User: What is the target, and where does this minibinder sit on it?

Target sequence: MRVKSLKPKKCKSCGVEFIPTNSLQKVCSPKCAIELARKNAQEAHSNAEKKKLKERKAKLKDSDRGHWLRLLQREVNKFIRLRDKGKPCIACGAPWKPSFQASHFIPQGRSSFLRFHEDNIHSGCIRCNLFVGGGNIHGYRPRLVDKIGSEKVEWLEENQHQTKKWEIAELKEMIKLYRAKIKALEGAN

Starting binder: SELKEIVEEYAQLLLEDLKENRIDILIAAIKFLKSINIKELKKLKDISVKRIINVFINILDAIYDDVDEENKKKIDEVTEYFEFLKKILDN

Folding the sequences together gives this model.
């Protein structure tokens, strides 16, 4: 009865070709077996440390109010871009382009209360965002009055110094709300 | 000054509608970030720098869902540092 010879393998430790004595043999010698085991233990330890660090960073992010404010603003701004798709720039009237951005009438730094308010955010061109002081503020208000009415614009202005400490639980719920509103707009188109 | 020339260069790139090339926009944002000297930035108190930062943040946020996980991490890091720079400019 002939013993089947096995095909040459490359040693997983040193890379040298060898003929294994069984199909499970991964290394060419006992010395290489010890070295591979040491390397694998070091890699497993390093991977576990990286995983622990990643989990710790995620937990800190979850409690960071600034993180949740930015995530909500991203979703709200996406909703605004979809709502206003095809409409001219709120500040200068330029024809719509895919590059239009969400633009706050009352800046978010002035009023944390209004920073997510849908009447306070409208689509505008990059040029107007770069040169906000260069006439786009003067174009924004009249066009906003035409779009939403003077009563709503005056309400925004009356509340332009109002502040709000947004709680993380509230921000998480609003993110869910705006993701649903985005889906509804995408489904209607 | 040299910072003003850099600001004008990046304003020009943003006006060229770079949104169609998502990686070039991220690269431009990173290059702009690396060119910023915090001490010189405070001396200038330049509103134009803050506006350019805001436009970069808005563009990066708009492309966020369309890039892979590696680039999402880069966008998050760049955006976080841009928000930090904006706070410095407010003081």
């Amino acid at each position: 009865m002939r013993v089947k010879s096995l095909k040459p393998k490359k040693c997983k430790s040193c890379g040298v070709e060898f003929i294994p004595t069984n199909s499970l043999q991964k290394v060419c010698s006992p010395k290489c077996a010890i070295e591979l085991a040491r390397k694998n233990a070091q890699e497993a330890h390093s991977n576990a440390e990286k995983k622990k660090l990643k989990e710790r960073k995620a937990k800190l992010k979850d409690s960071d109010r600034g993180h949740w404010l930015r995530l909500l603003q991203r979703e709200v701004n996406k909703f605004i871009r979809l709502r206003d798709k095809g409409k001219p720039c709120i500040a200068c009237g330029a024809p719509w382009k895919p590059s239009f951005q969400a633009s706050h009438f009352i800046p978010q730094g002035r009023s944390s209360f209004l920073r997510f308010h849908e009447d306070n955010i409208h689509s505008g061109c990059i040029r107007c965002n770069l040169f906000v002081g260069g006439g786009n503020i003067h174009g924004y208000r009249p066009r906003l009055v035409d779009k939403i009415g003077s009563e709503k614009v005056e309400w925004l202005e009356e509340n332009q110094h109002q502040t709000k400490k947004w709680e993380i639980a509230e921000l998480k719920e609003m993110i869910k709300l705006y993701r649903a509103k985005i889906k509804a707009l995408e489904g209607a188109n | 000054s040299e910072l003003k020339e850099i600001v004008e260069e990046y304003a020009q790139l943003l006006l060229e509608d770079l949104k169609e090339n998502r990686i070039d926009i991220l690269i431009a944002a990173i290059k702009f970030l690396k060119s910023i000297n915090i001490k010189e930035l405070k001396k200038l108190k330049d509103i134009s720098v803050k506006r350019i930062i805001n436009v970069f943040i808005n563009i990066l946020d708009a492309i966020y869902d369309d890039v892979d996980e590696e680039n999402k991490k880069k966008i998050d890091e760049v955006t976080e540092y841009f928000e930090f720079l904006k706070k410095i400019l407010d003081n």

Model: The target is protein NinG. Its largely helical site includes hydrophobic Leu130 and Phe131, polar Gln101, and basic Arg74 and Lys78. The binder meets it with helices 1, 4 and 5. Every structure and effect on binding here is computed, not measured.

User: Binder Asn71, in helix 5, has no stable target contact. Say we introduce Asn71Asp: predicted gain, loss, or no real change?

Model: A large predicted loss. The candidate has no reliable placement, which the contacts don't explain.

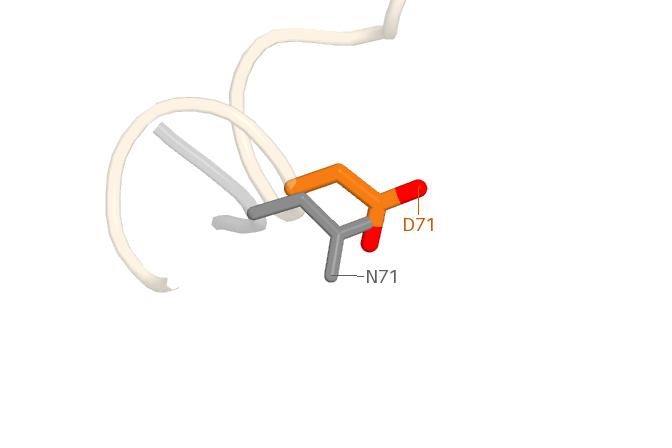
Asn71Asp, with no target residue near enough to draw; close-ups show old side chains gray, new ones orange and target residues blue. These views use one predicted model apiece and draw its polar contacts as dashes; only those that persist from model to model count as bonds in the text.

User: Binder Asp17, in a loop, grazes target Ser99, and Arg51, in helix 4, rests against target Leu130. Is Asp17Asn/Arg51Phe a predicted improvement?

Model: No, a big step backward, with no dependable binding position. Either substitution could be responsible.

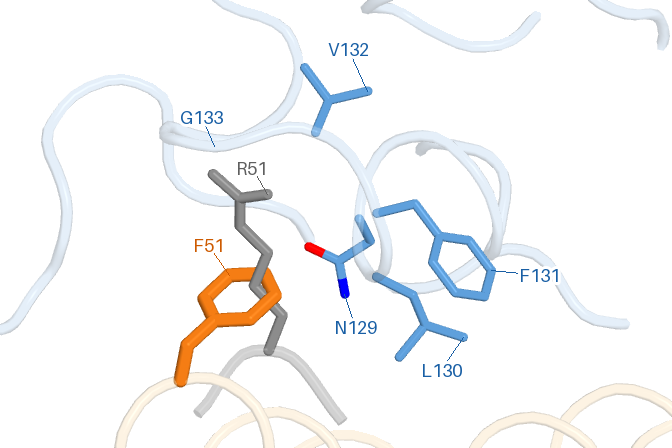
Arg51Phe beside target residues Asn129 through Gly133.

User: Binder Ala11, in helix 1, brushes target Leu130, while Asp61, in helix 4, forms a salt bridge with target Arg74. Is Ala11Lys/Asp61Tyr predicted to bind more tightly?

Model: No, much less tightly, and its placement is uncertain. A long, charged residue near leucine and a lost ion pair are both possible causes.

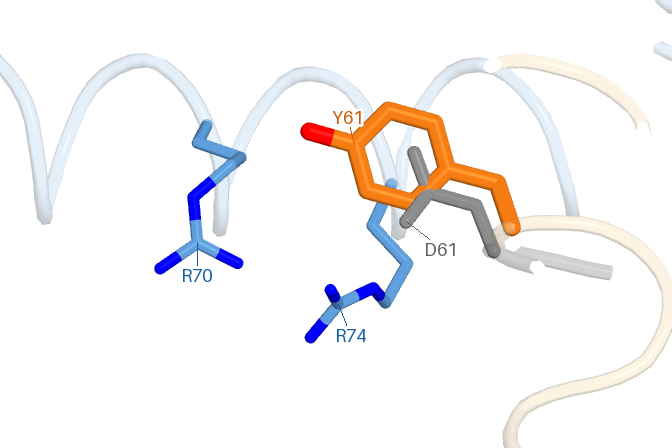
Asp61Tyr, overlaid on the earlier pose, with target Arg70 and Arg74.

User: In binder helix 4, Tyr64 lies against target Arg74 and Asp65 pairs with target Lys78. Tell me what Tyr64Asn/Asp65Ser does to predicted affinity.

Model: It lowers it sharply, leaving no trustworthy complex. Losing the ring beside arginine, the charge opposite lysine, or both may be why.

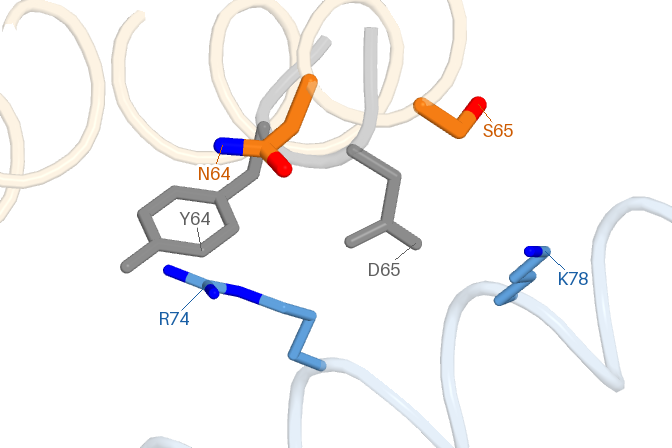
Tyr64Asn/Asp65Ser with target Arg74 and Lys78.

User: Back to binder Arg51, against target Leu130. Would Arg51Trp alone be expected to bind better or worse?

Model: Far worse in the prediction, without a settled position. This spot may need arginine's flexible stem and polar tip, which a rigid ring cannot supply.

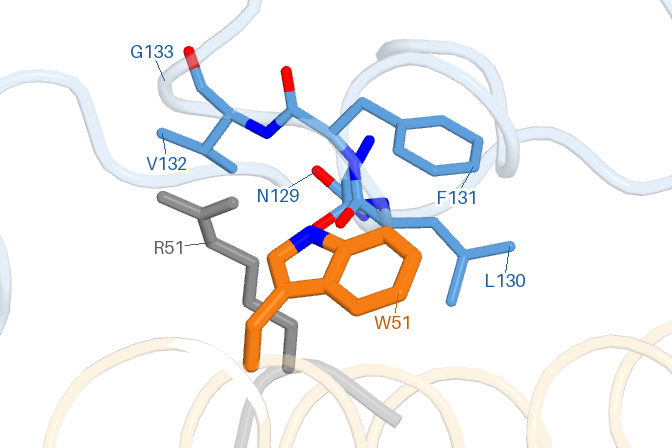
Arg51Trp, overlaid on the earlier pose, with target Asn129 through Gly133.

User: Binder Glu20, in a loop, makes no lasting target contact, and Ile52, in helix 4, leans on target Leu130. With Glu20Gly/Ile52Val, do we expect gain, loss, or no real change?

Model: A large predicted gain, making this the best design so far, and both substitutions carry forward. Gly20 stays clear of the target and Val52 only skims Leu130. However, binder Ala11 now nestles against Leu130, and Arg51 hydrogen-bonds to the backbone of target Phe131. A smaller side chain or a more flexible loop may let the helices seat better; neither substitution is isolated.

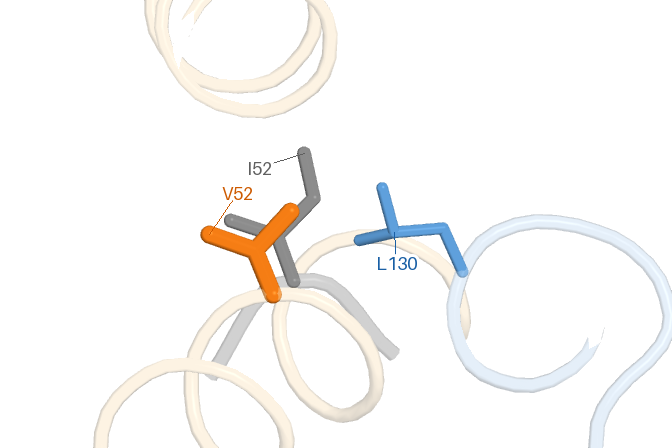
Ile52Val beside target Leu130.

User: Binder Ala62, in helix 4, just reaches target Arg81. Is Ala62Met a predicted improvement over the best design so far?

Model: No, it's on par and isn't kept. Methionine contacts target Arg81 and Ser99, but the newly gained Ala11 and Arg51 interactions disappear, perhaps cancelling any benefit.

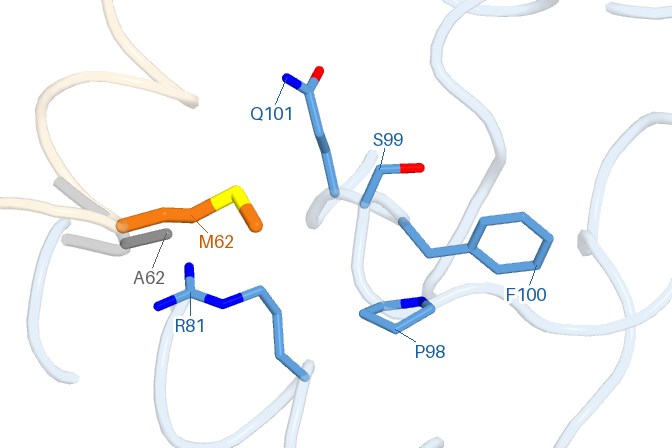
Ala62Met with target Arg81 and Pro98 through Gln101.

User: Binder Ala11 sits against target Leu130, and Asp61 pairs with target Arg74. Is Ala11His/Asp61Ser modelled to bind more tightly?

Model: No, far less tightly, with no credible placement. Histidine may crowd Leu130, or serine may be too short to engage Arg74.

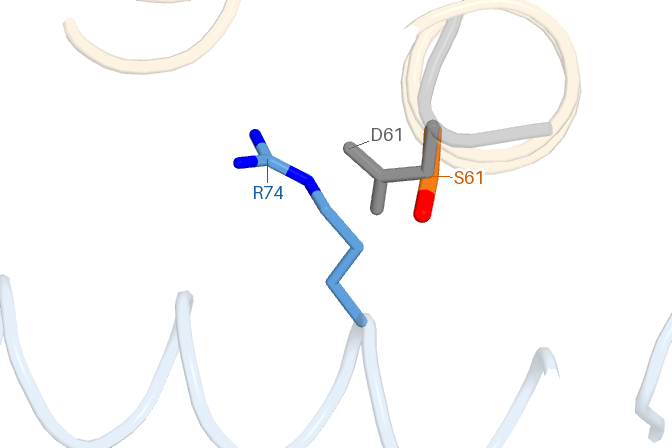
Asp61Ser, overlaid on the earlier pose, with target Arg74.

User: Binder Asn58, in helix 4, hydrogen-bonds to target Gln101, and Asp61 has its Arg74 salt bridge. What does Asn58Gln/Asp61Trp do to predicted affinity?

Model: It lowers it. Gln58 still touches Gln101 but bonds to the backbone of target Ala102 instead, while Trp61 lies against target Gln73 and Arg74. The binder shifts: its Lys4 reaches target Phe131, but Ala11 and Leu15 leave Leu130, and Leu15 also loses target Arg127. The larger side chains may pull helix 1 off its hydrophobic seat.

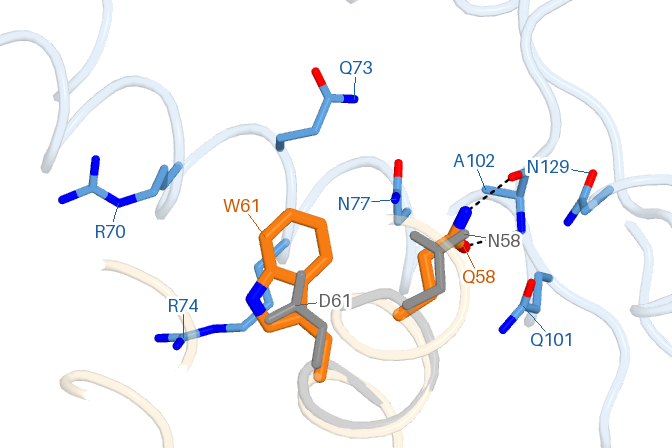
Asn58Gln/Asp61Trp with target residues including Gln73, Arg74, Gln101 and Ala102.

User: Binder Leu15, in helix 1, touches target Arg127, Leu130 and Phe131. Would Leu15Glu be expected to bind better or worse than the best design so far?

Model: Much worse, by prediction. Glu15 contacts target Ile126 instead. Binder Ala11 and Arg51 lose Leu130, and Arg51 loses its backbone hydrogen bond. New contacts from binder Lys4 to Phe131, Val7 to Leu130 and Glu8 to Arg127 don't compensate. A carboxylate probably suits this greasy patch poorly.

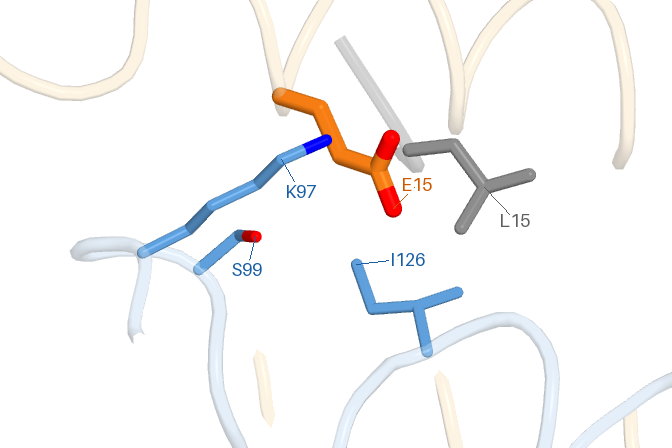
Leu15Glu with target Lys97, Ser99 and Ile126, the old binder overlaid on the new pose.

User: Binder Lys86, in helix 5, has no persistent target contact. Say we make Lys86Tyr: predicted gain, loss, or no real change?

Model: A large predicted loss. Tyrosine finds no steady partner either. Binder Glu83 gains a salt bridge with target Arg70 and Arg51 loses its hydrogen bond, but that hardly explains so large a drop.

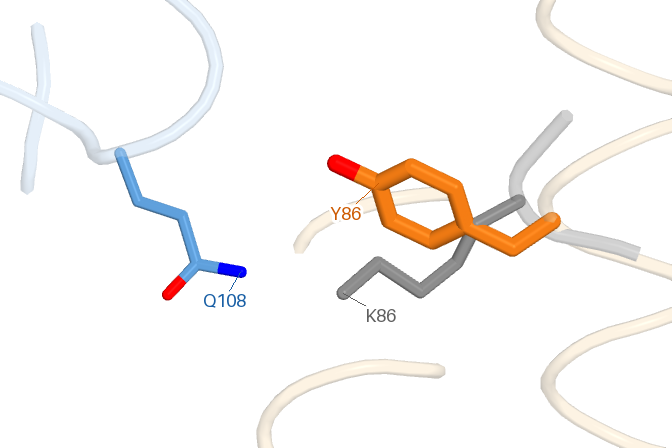
Lys86Tyr near target Gln108.

User: Binder Ile59, in helix 4, lightly touches target Gln101 and Ile126. Is Ile59Arg a predicted improvement?

Model: Yes, an improvement, and it joins Gly20 and Val52 in the best design so far. Arginine touches the same two residues just as lightly, so the contacts offer no explanation.

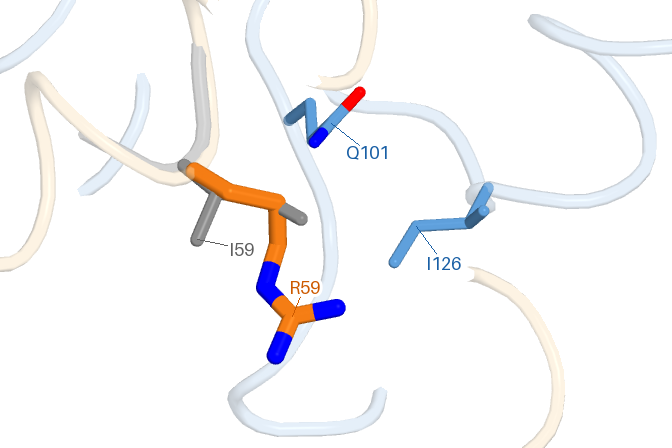
Ile59Arg with target Gln101 and Ile126.

User: Binder Ala11 now meets both target Leu130 and Phe131, and Asp61 still pairs with target Arg74. Is Ala11Tyr/Asp61Trp predicted to bind more tightly?

Model: No, much less tightly, with no convincing arrangement. Trp61 appeared earlier in a complex that held together, so crowding at position 11 is a suspect. Every larger residue there has fared badly, though always alongside a substitution at 61.

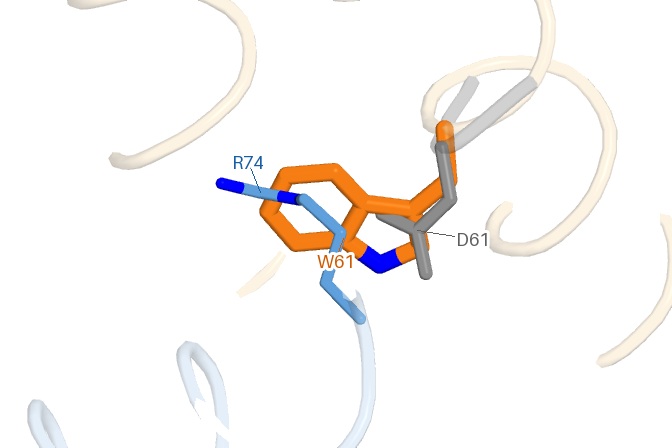
Asp61Trp, overlaid on the earlier pose, with target Arg74.

User: Binder Glu80, in helix 5, now lies against target Arg70, while Asp61 keeps its Arg74 salt bridge. What does Asp61Gln/Glu80Ala do to predicted affinity?

Model: It leaves it about unchanged, so neither is kept. Gln61 stays against Arg74 and hydrogen-bonds to target Asn77, and Ala80 still meets Arg70. Binder Asn58 gains a bond to the target's Ala102 backbone, and Glu83 gains one to target Gln108. These may offset the salt bridge, which appears dispensable in this combination.

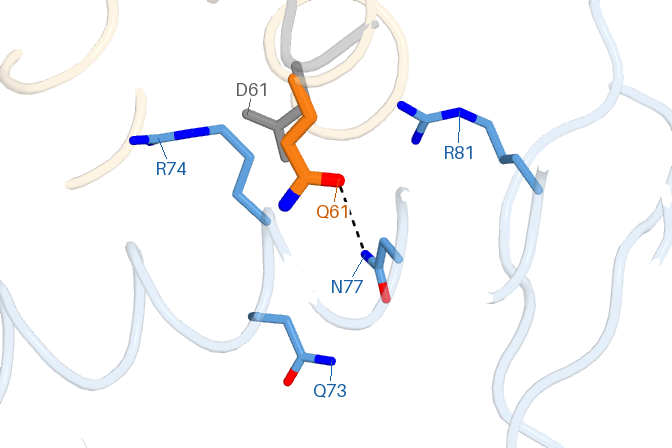
Asp61Gln with target Gln73, Arg74, Asn77 and Arg81.

User: Binder Asn37 sits in a loop without a stable target contact. Would Asn37Asp be expected to bind better or worse?

Model: Neither; the prediction is about the same, and it isn't adopted. Aspartate also stays off the target, so its charge probably matters little.

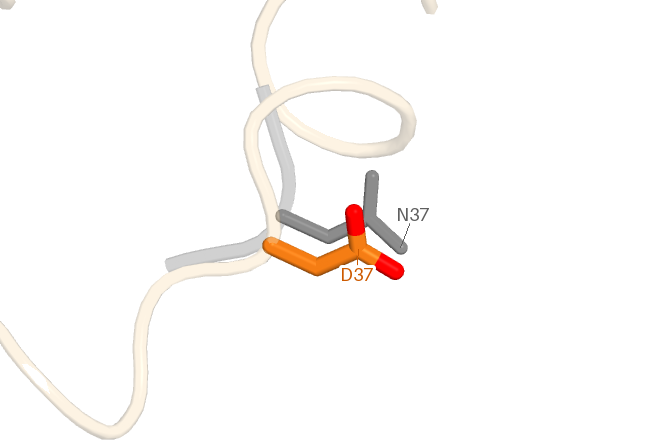
Asn37Asp, with no target residue near enough to draw.

User: Binder Arg59 brushes target Gln101 and Ile126. Say we substitute Arg59Phe: predicted gain, loss, or no real change?

Model: No real predicted change, so arginine stays. Phe59 and binder Val55 both settle against Ile126. Positive charge seems unnecessary here; perhaps both residues benefit from lacking isoleucine's branching near the helix backbone.

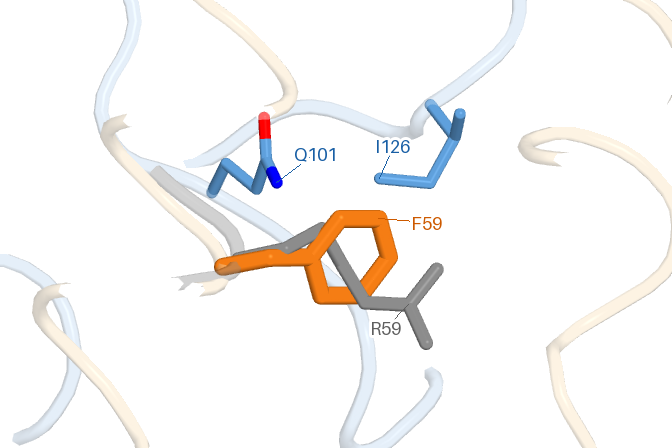
Arg59Phe with target Gln101 and Ile126.

User: Binder Arg51 touches target Leu130 and bonds to the Phe131 backbone, while Asn58 bonds to target Gln101. Is Arg51Val/Asn58His a predicted improvement?

Model: No, a major step backward, with no reliable placement. Valine cannot supply arginine's hydrogen bond, and histidine may fit Gln101 poorly; their effects can't be separated.

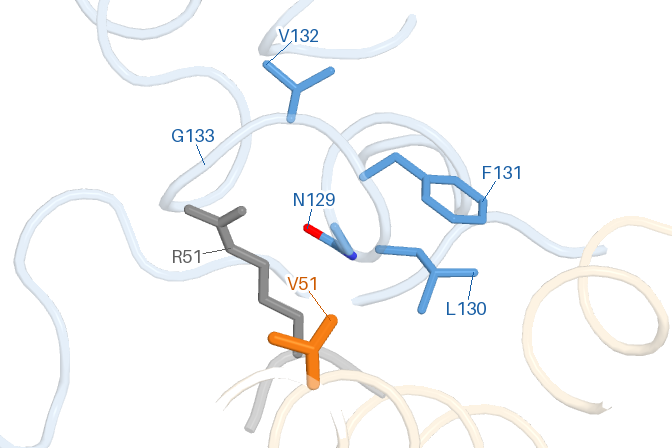
Arg51Val beside target Asn129 through Gly133.

User: Which design comes out best overall?

Model: The one carrying Glu20Gly/Ile52Val/Ile59Arg. It is predicted to bind far better than the start, with a confidently modelled interface.

Final binder: SELKEIVEEYAQLLLEDLKGNRIDILIAAIKFLKSINIKELKKLKDISVKRVINVFINRLDAIYDDVDEENKKKIDEVTEYFEFLKKILDN

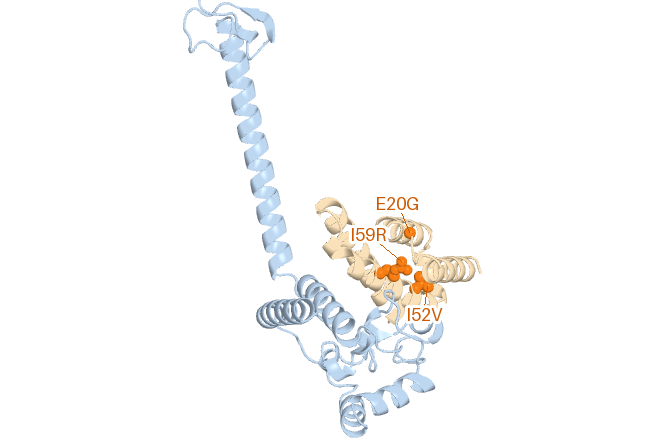
The final complex, with the target pale blue, the binder pale orange and side chains that differ from the start as orange spheres.

User: What does this target want from a binder?

Model: The predictions favor a close hydrophobic fit around target Leu130 and Phe131, built from binder Ala11, Leu14, Leu15 and Val55. They favor Arg51 for packing and a backbone hydrogen bond, and Asn58 as a polar partner for target Gln101. At 59, arginine or phenylalanine serves. Gly20 and Val52 are supported only as a pair.

Opposite target Arg74 and Lys78, the preferred design keeps acidic Asp61, Asp65 and Asp76 plus aromatic Tyr64, although Gln61 is tolerated alongside Ala80. Binder Thr79 and Glu80 rest against target Arg70.

The predictions argue against glutamate at 15, tryptophan at 51, and replacing Tyr64 and Asp65 together with smaller neutral residues. On evidence from paired substitutions only, they also discourage bulk at 11, other hydrophobic residues at 51 and aromatics at 61. Even positions without target contacts deserve care, since Asn71Asp and Lys86Tyr both bring large predicted losses.